Interviewer: The target is a putative HTH-type transcriptional regulator from Burkholderiales: MKRSTTRSKEATHERIVDAGARLIRRSGYDGVAIADIMKHAGLTHGGFYGHFASREAMLVELADRAGADAIATFLHCAAAVPAEHSLRALLRAYLSKEHVKNPEAGCPIAALGTEMPRQAPAVRRAITRRIKEMIEVVSRQSADWGEPDAHKRALATAATMIGAVIVARAVDEEPLSESMLEAALEHLVCGAD

The starting minibinder is: MTEEEKAERRREIAKAMYLAAREVFRKFFGDDYNDAGFNPDGDIPESEFLFRGNELYSKLANNEDYKDTPEVQELIELFKVLTKAMRALE

This is the structural model for those sequences.
């Protein structure tokens, strides 16, 4: 125990969480074993209980981290342009071929949302918190923020963004995948005025 | 202002939005607001103040029985002012 410093254990813990958050988005919650996550972190399976009380405790942390990473990514894209263009930039980054092809670095709701009803309450709570945060990120980028109907529009915008990426990933025709993203983007950009 | 000072001010504004919307909501609906996970013990995490405030605001401002009351009209004006103030801190 004392041979491994607290900073070393914390650094190892962060590697496990980083690897796990990427892997659940790529492979799904049900498709990922503890051993797979530990292997992707460059560790043996044997160290797992030194870092987490249970598989469920780990999955709660992974869901939370995946959400935080995605929000940071999309906020970064919004911040790269003047404020009057920030919603459009966020939507373009989210509704992109790059996001479709790289689920492990993207929105956990688009990657995992259909699995969430079957997960433990604590896992669902962690994801719900991050969904609320993403909705507020969208709302703050909108010109109508503060208006009576703005919250409802942000909910609809989030649902459309997520649905479009889910469908774009599901189809086996590249032109249809691209059309789903383009149609959603055009719809949301025209409606955002 | 530093980025940390801006973030703190944004949190203060989000709290004000939530508390104002909650007060008006309680006036018209009482304390028995029955949304799952919503105010089970009267507190929510600070990170959810903005979302919850906007949710309550939306319910009040779009309610045919209450939207034209002085309380809700004042809340609408307050939300417009506070969102402008928060945006100015971005």
């Amino acid at each position: 125990m004392k041979r491994s410093t607290t900073r070393s254990k914390e650094a190892t813990h962060e590697r496990i969480v980083d690897a796990g958050a990427r892997l659940i988005r790529r492979s799904g919650y049900d498709g990922v074993a503890i051993a797979d996550i530990m292997k992707h972190a460059g560790l043996t399976h044997g160290g797992f209980y030194g870092h987490f009380a249970s598989r469920e405790a780990m999955l709660v942390e992974l869901a939370d981290r995946a959400g935080a990473d995605a929000i940071a990514t999309f906020l970064h894209c919004a911040a790269a342009v003047p404020a009057e263009h920030s919603l459009r930039a966020l939507l373009r980054a989210y509704l992109s071929k790059e996001h479709v092809k790289n689920p492990e670095a993207g929105c956990p709701i688009a990657a995992l949302g259909t699995e969430m009803p079957r997960q433990a309450p604590a896992v669902r709570r962690a994801i719900t918190r991050r969904i609320k945060e993403m909705i507020e990120v969208v709302s703050r980028q909108s010109a109508d923020w503060g208006e009576p109907d703005a919250h409802k529009r942000a909910l609809a915008t989030a649902a459309t963004m997520i649905g479009a990426v889910i469908v774009a990933r599901a189809v086996d025709e590249e032109p249809l995948s691209e059309s789903m993203l383009e149609a959603a983007l055009e719809h949301l950009v025209c409606g955002a005025d | 202002m530093t980025e940390e000072e801006k973030a703190e001010r944004r949190r203060e504004i989000a709290k004000a939005m939530y508390l104002a919307a909650r007060e008006v909501f309680r006036k018209f609906f009482g304390d028995d607001y029955n949304d799952a996970g919503f105010n089970p013990d009267g507190d929510i995490p600070e990170s959810e103040f903005l979302f919850r405030g906007n949710e309550l605001y939306s319910k009040l401002a779009n309610n045919e029985d209450y939207k034209d009351t002085p309380e809700v009209q004042e809340l609408i004006e307050l939300f417009k002012v506070l969102t402008k103030a928060m945006r100015a801190l971005e």

Designer: All structures and binding changes discussed here are computed predictions, not experimental observations.

Interviewer: The starting design is our reference. Substituting p.Asn54Leu in the binder would impair recognition of the target. True?

Designer: Not true; predicted recognition stays steady. Asn54, in the binder's second helix, hydrogen-bonds to target Glu136 and rests against target His151. Leucine keeps the histidine contact but cannot form the bond. New contacts may compensate: binder Glu46 pairs with target Arg140, and binder Ser47 meets target Glu133. The reference is unchanged.

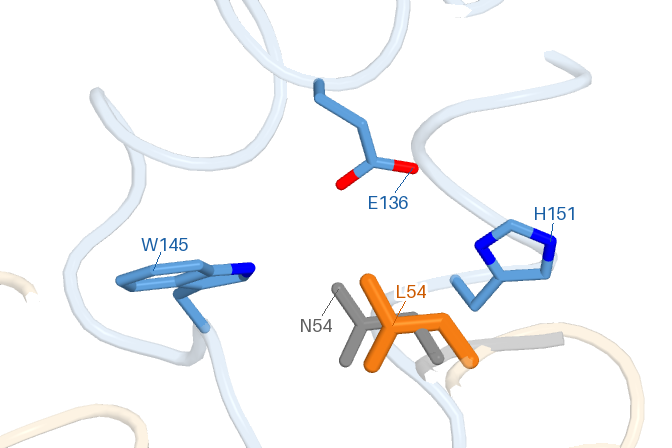
The p.Asn54Leu site, with the old side chain in gray, the new one in orange, and target Glu136, Trp145 and His151 in blue. In every panel, a dashed line is a polar contact in that particular model; a bond that most other predictions lack is treated as absent in the text.

Interviewer: Rank p.Asn62His against the reference: which binds more strongly?

Designer: Neither; they look equivalent in the model, so asparagine stays. Binder Asn62, in the second helix, hydrogen-bonds to the backbone of target Pro148. Histidine instead bonds to target Asp149 and lies against it and Lys152, apparently an even trade of polar contacts.

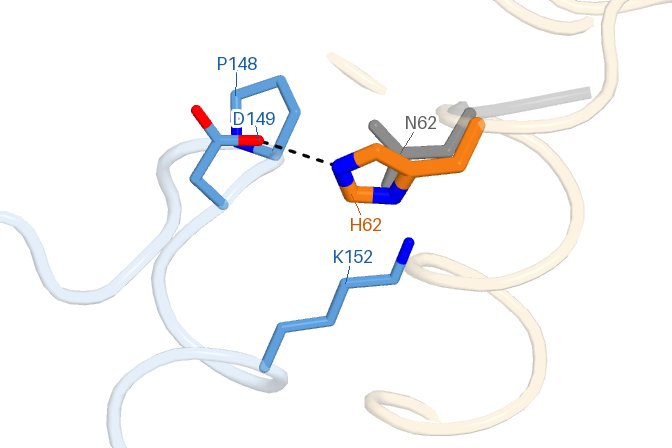
The p.Asn62His site with target Pro148, Asp149 and Lys152.

Interviewer: Would the p.Asn54Tyr mutant bind less well than the reference?

Designer: No, it is predicted to bind about as well, and is not kept. Tyrosine gives up the bond to target Glu136, but reaches the target's loop, bonding to Trp145 and touching Gly146 while staying against His151. The binder's Glu46 and Ser47 contacts appear again. There seems to be room for a ring here, but no net reward.

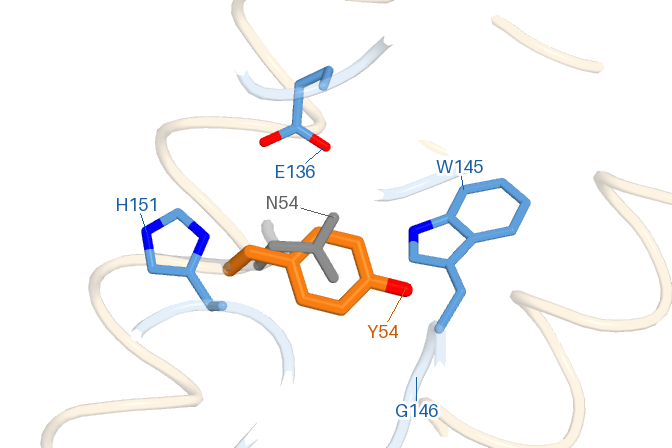
The p.Asn54Tyr site with target Glu136, Trp145, Gly146 and His151.

Interviewer: And p.Leu50Arg: good idea or bad idea for binding?

Designer: Bad idea; predicted binding drops, so leucine stays. Binder Leu50, in the second helix, leans on target Glu136. Arginine adds a salt bridge to that glutamate and touches target Trp145, so the contacts alone don't explain the loss. Possibly, partly burying a charge near target Arg140 costs more than the bridge returns.

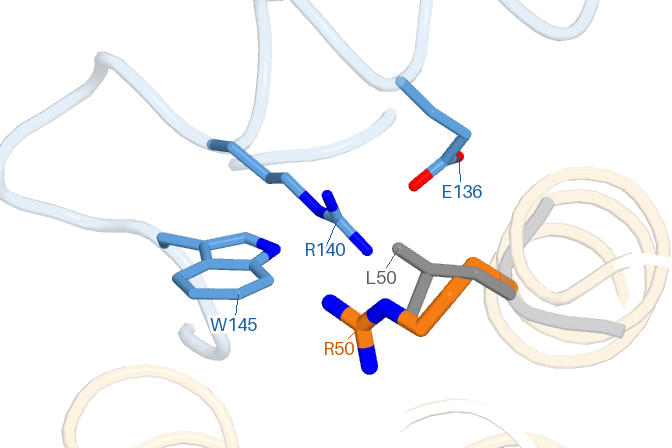
The p.Leu50Arg site with target Glu136, Arg140 and Trp145.

Interviewer: Is p.Lys80Arg something I'd regret ordering, binding-wise?

Designer: No, it improves predicted binding, and this mutant becomes the reference. Lys80, in the binder's third helix, forms a salt bridge with target Glu147. Arginine preserves the bridge and also settles against the glutamate. Its broad, flat guanidinium group probably fits this loop more closely while offering the same charge.

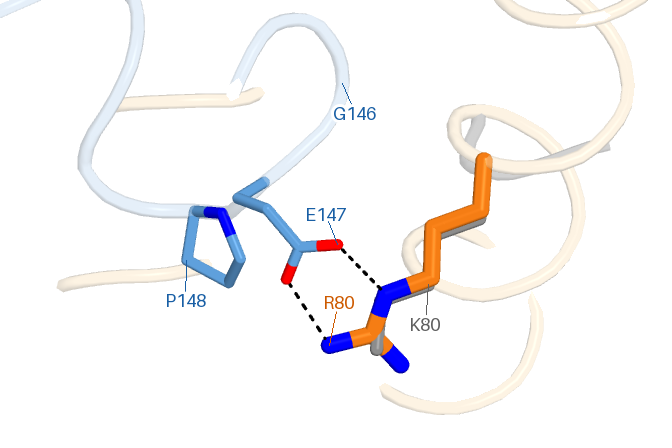
The p.Lys80Arg site with target Gly146, Glu147 and Pro148.

Interviewer: Is the p.Thr83Ser version a better binder than this new reference?

Designer: No, they're computed to be on par, and threonine remains. Binder Thr83, in the third helix, sits against target Trp145 and Gly146. Serine, a methyl group smaller, keeps only the tryptophan contact, which suggests that touching the glycine from here adds little.

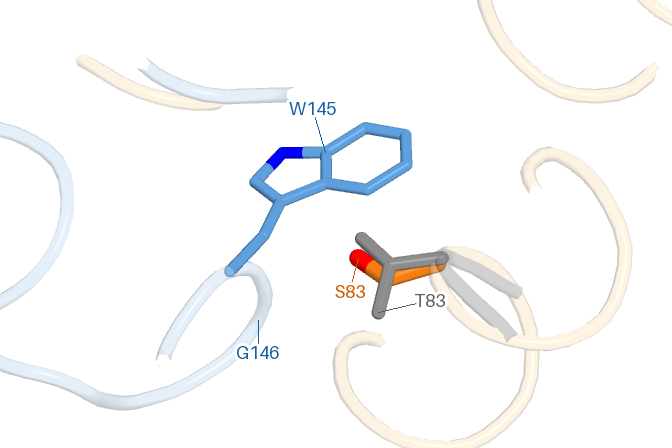
The p.Thr83Ser site with target Trp145 and Gly146.

Interviewer: The substitution p.Phe79Leu would impair recognition. True?

Designer: True, recognition is predicted to suffer, so phenylalanine stays. Binder Phe79, in the third helix, only grazes target Gly146, and leucine makes no lasting contact with the target. That hardly accounts for the drop. The ring may instead brace the binder's helices or neighboring interface side chains.

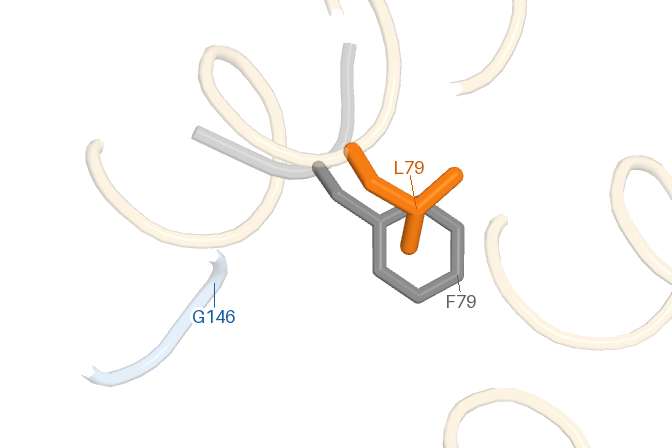
The p.Phe79Leu site with target Gly146.

Interviewer: Which binds more strongly, p.Tyr57Leu or the reference?

Designer: The reference, by prediction, so it stands. From the second helix, binder Tyr57 lies along target Gly146, Glu147 and Pro148 and hydrogen-bonds to the Gly146 backbone. Leucine, shorter and lacking a hydroxyl, reaches only the proline. Binder Asn62 also loses its bond to that proline, and binder Thr83 its glycine contact. Tyrosine seems to seat the whole loop.

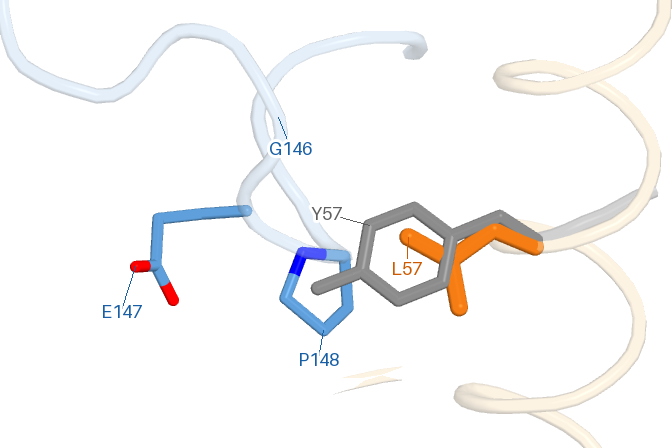
The p.Tyr57Leu site with target Gly146, Glu147 and Pro148.

Interviewer: With Arg80 now in the binder, would p.Asn54Leu bind less well than the reference?

Designer: No, about as well in the model, and it isn't adopted. In this reference, binder Asn54 simply rests on target His151, which leucine does too. Elsewhere, the binder's Glu46 and Ser47 contacts form and its Phe51 reaches target Leu155, without a clear predicted benefit.

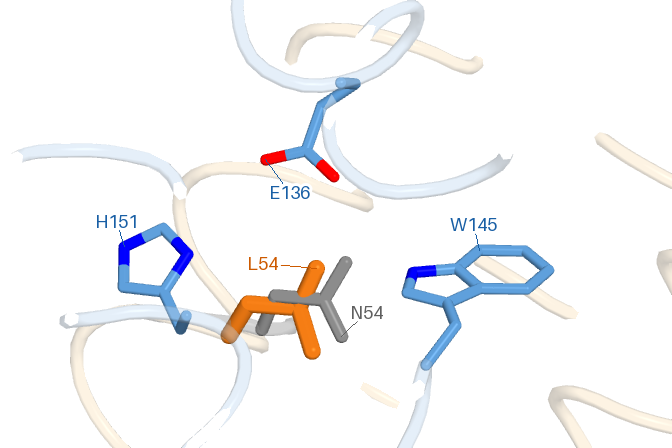
The p.Asn54Leu site with target Glu136, Trp145 and His151.

Interviewer: What about p.Thr83Arg: good idea or bad?

Designer: Bad idea; predicted binding falls sharply, and threonine stays. Arginine still touches target Trp145 but loses Gly146, and binder Ile76 comes away from target Pro148. Serine loses the same glycine contact harmlessly, so the likelier cause is arginine's bulk or charge disturbing the fit against the loop.

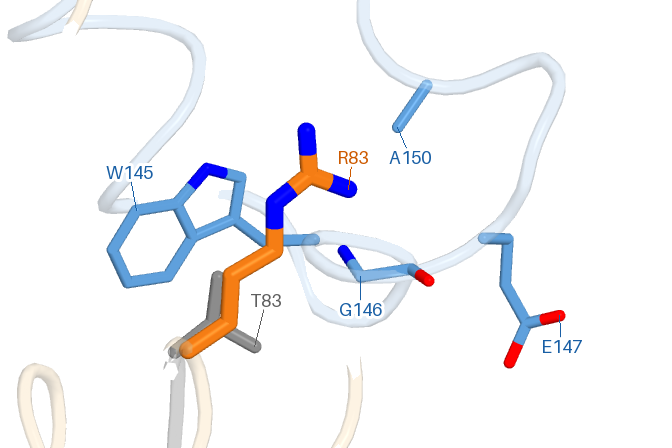
The p.Thr83Arg site with target Trp145, Gly146, Glu147 and Ala150.

Interviewer: Would I regret ordering p.Phe51Gln?

Designer: Probably; modelled binding gets worse, so it is set aside. Binder Phe51, in the second helix, nestles among Lys132, Ile135, Glu136 and His151 on the target's helices. Glutamine touches only the lysine. A flexible, polar amide is presumably a poor replacement for a ring that covers isoleucine and the nonpolar parts of its neighbors.

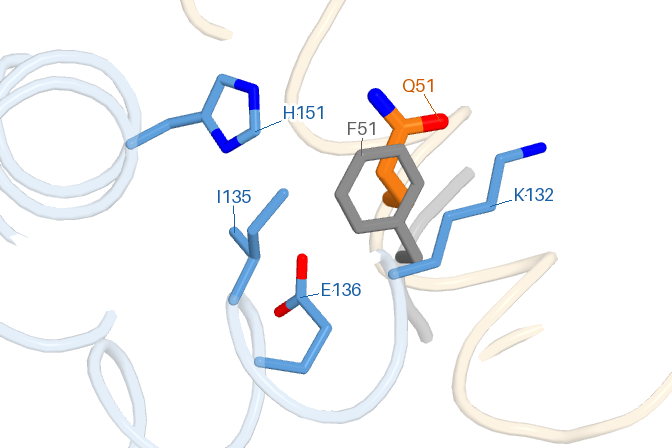
The p.Phe51Gln site with target Lys132, Ile135, Glu136 and His151.

Interviewer: Does p.Leu50Met make a better binder than the reference?

Designer: No, the predictions put them level, and leucine is retained. In this reference, binder Leu50 contacts target Glu136 and Trp145, and so does methionine, although binder Glu90 loses a salt bridge to target Arg140. Taken with the arginine result, this suggests the position suits an uncharged, hydrophobic chain.

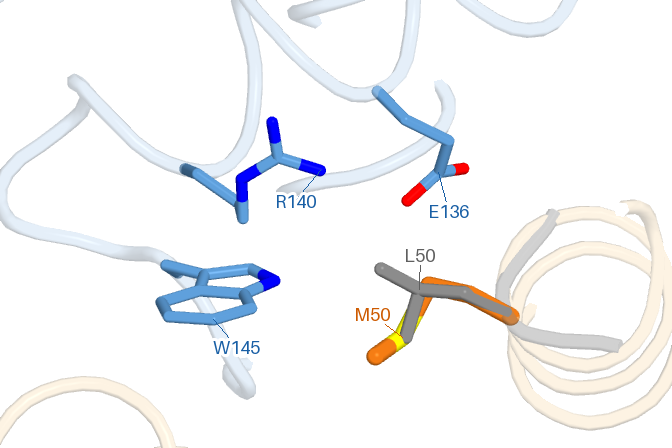
The p.Leu50Met site with target Glu136, Arg140 and Trp145.

Interviewer: Recognition would be impaired by p.Met86Phe. True?

Designer: Not true; computed recognition holds steady, and the reference stands. Binder Met86, in the third helix, lies against target Trp145. Phenylalanine keeps that contact and extends to target Arg140. Either side chain appears to give the tryptophan an adequate nonpolar partner.

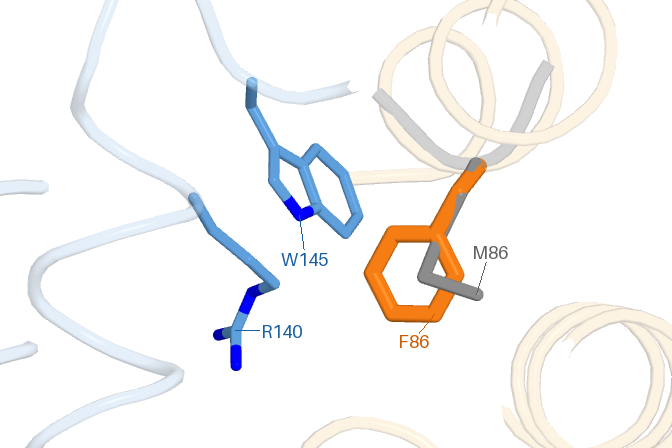
The p.Met86Phe site with target Arg140 and Trp145.

Interviewer: Rank p.Arg87Leu against the reference: which is stronger?

Designer: Neither; their predicted binding is equivalent, so arginine stays. Binder Arg87, late in the third helix, hydrogen-bonds to the backbone of target Arg140 and Ser142 and flanks Trp145. Leucine keeps just the tryptophan contact. Those bonds may be worth little because water can satisfy the same backbone groups.

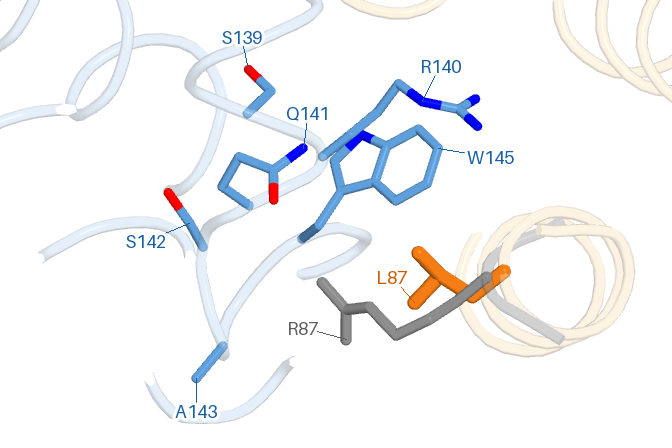
The p.Arg87Leu site with target residues including Arg140, Ser142 and Trp145.

Interviewer: Would the p.Gly53Ala mutant bind less well than the reference?

Designer: No, it is expected to bind better, and it becomes the reference, carrying Arg80 along. Neither glycine nor alanine at this second-helix position makes a persistent target contact. Nearby, though, binder Glu46 gains its salt bridge to target Arg140, binder Ser47 meets target Glu133, and binder Phe51 reaches target Leu155. Alanine favors a helix more than glycine does, so it plausibly steadies this segment. The same contacts arise with p.Asn54Leu without a gain, so they are unlikely to be the whole explanation.

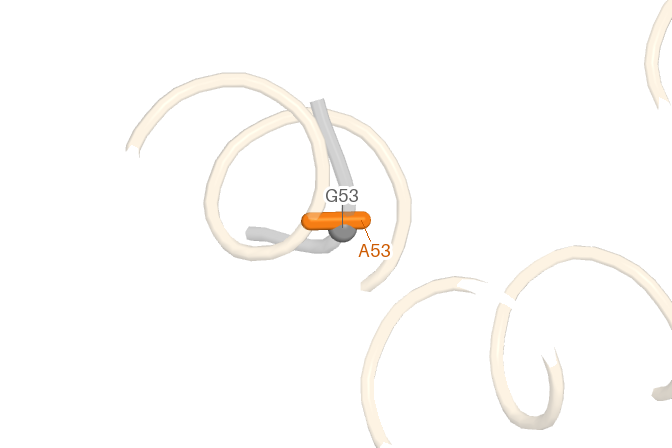
The p.Gly53Ala site, with no target residue near enough to be drawn.

Interviewer: Then p.Leu56His: good or bad for binding?

Designer: Neither, really. Predicted binding holds steady, and leucine remains. Binder position 56 is also in the second helix, and neither residue there engages the target consistently, which may be why the more polar ring is tolerated.

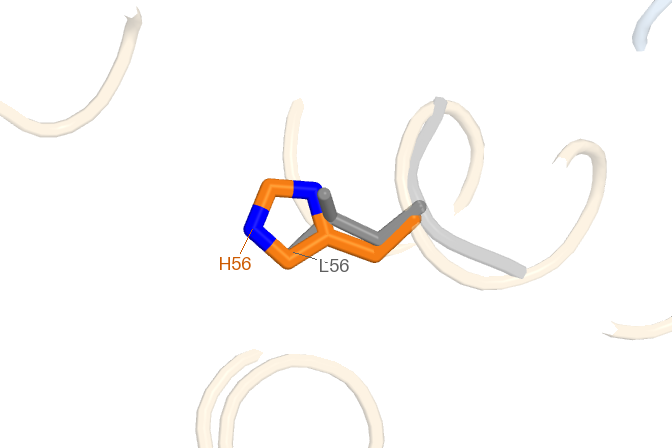
The p.Leu56His site, with no target residue near enough to be drawn.

Interviewer: With both Ala53 and Arg80 in the binder, would I regret ordering p.Asn54Leu?

Designer: Probably; here predicted binding gets worse, so asparagine stays. In this reference, binder Asn54 hydrogen-bonds to target Glu136. Leucine loses that bond while still touching target His151, and binder Leu50 picks up target Trp145. In the starting design, the same loss comes with new contacts from binder Glu46 and Ser47. This reference already has those, so perhaps little is left to offset it.

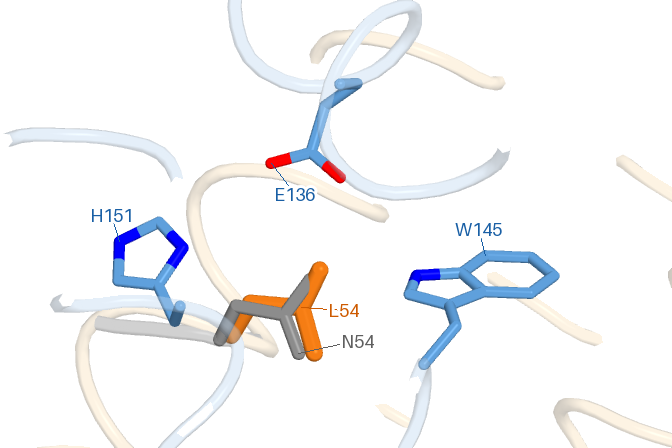
The p.Asn54Leu site with target Glu136, Trp145 and His151.

Interviewer: Is the p.Phe51Ser version a better binder than the reference?

Designer: No, it's predicted to be a far poorer binder, and is dropped. Binder Phe51 now spans target Lys132, Ile135, Glu136, His151 and Leu155, whereas serine reaches only the glutamate. The binder's Glu46 and Ser47 contacts disappear too. Such a small polar residue probably leaves the patch uncovered and loosens this end of the helix from the target.

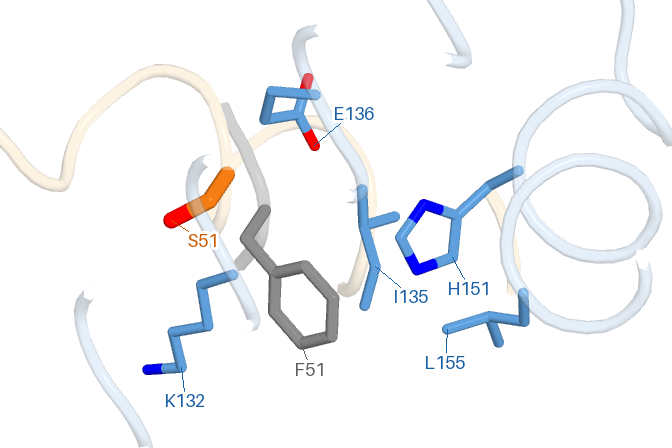
The p.Phe51Ser site with target Lys132, Ile135, Glu136, His151 and Leu155.

Interviewer: Which design comes out best overall?

Designer: The p.Gly53Ala/p.Lys80Arg mutant, which is predicted to bind better than the starting design and has a confidently modelled interface. Its sequence is: MTEEEKAERRREIAKAMYLAAREVFRKFFGDDYNDAGFNPDGDIPESEFLFRANELYSKLANNEDYKDTPEVQELIELFRVLTKAMRALE

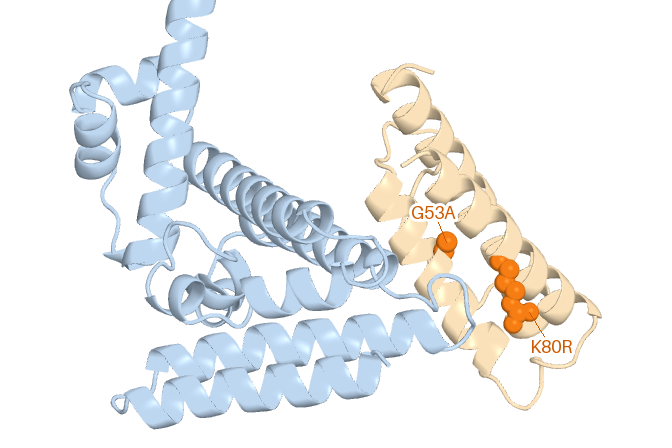
The whole final complex, with the target in pale blue, the binder in pale orange and the p.Gly53Ala/p.Lys80Arg side chains as orange spheres.

Interviewer: So what does this target want from a binder?

Designer: The predictions favor aromatic anchors on the binder's second helix: Phe51 against the target's helical patch around Ile135, and Tyr57 along the target's loop from Gly146 to Pro148. On the third helix, they favor Arg80 opposite target Glu147, a small threonine or serine at 83, and side chains at 86 and 87 that can lie against target Trp145, with some freedom in their identity. Binder position 50 suits leucine or methionine, and Asn54 is preferred over leucine once Ala53 is present. Binder Ala53 and Phe79 seem to help indirectly, by supporting the fold.

The predictions argue against polar replacements at binder position 51, leucine at 57 or 79, and arginine at 50 or especially 83. They also suggest that added contacts need not raise predicted affinity, and that a substitution that is neutral in one design can be costly in another.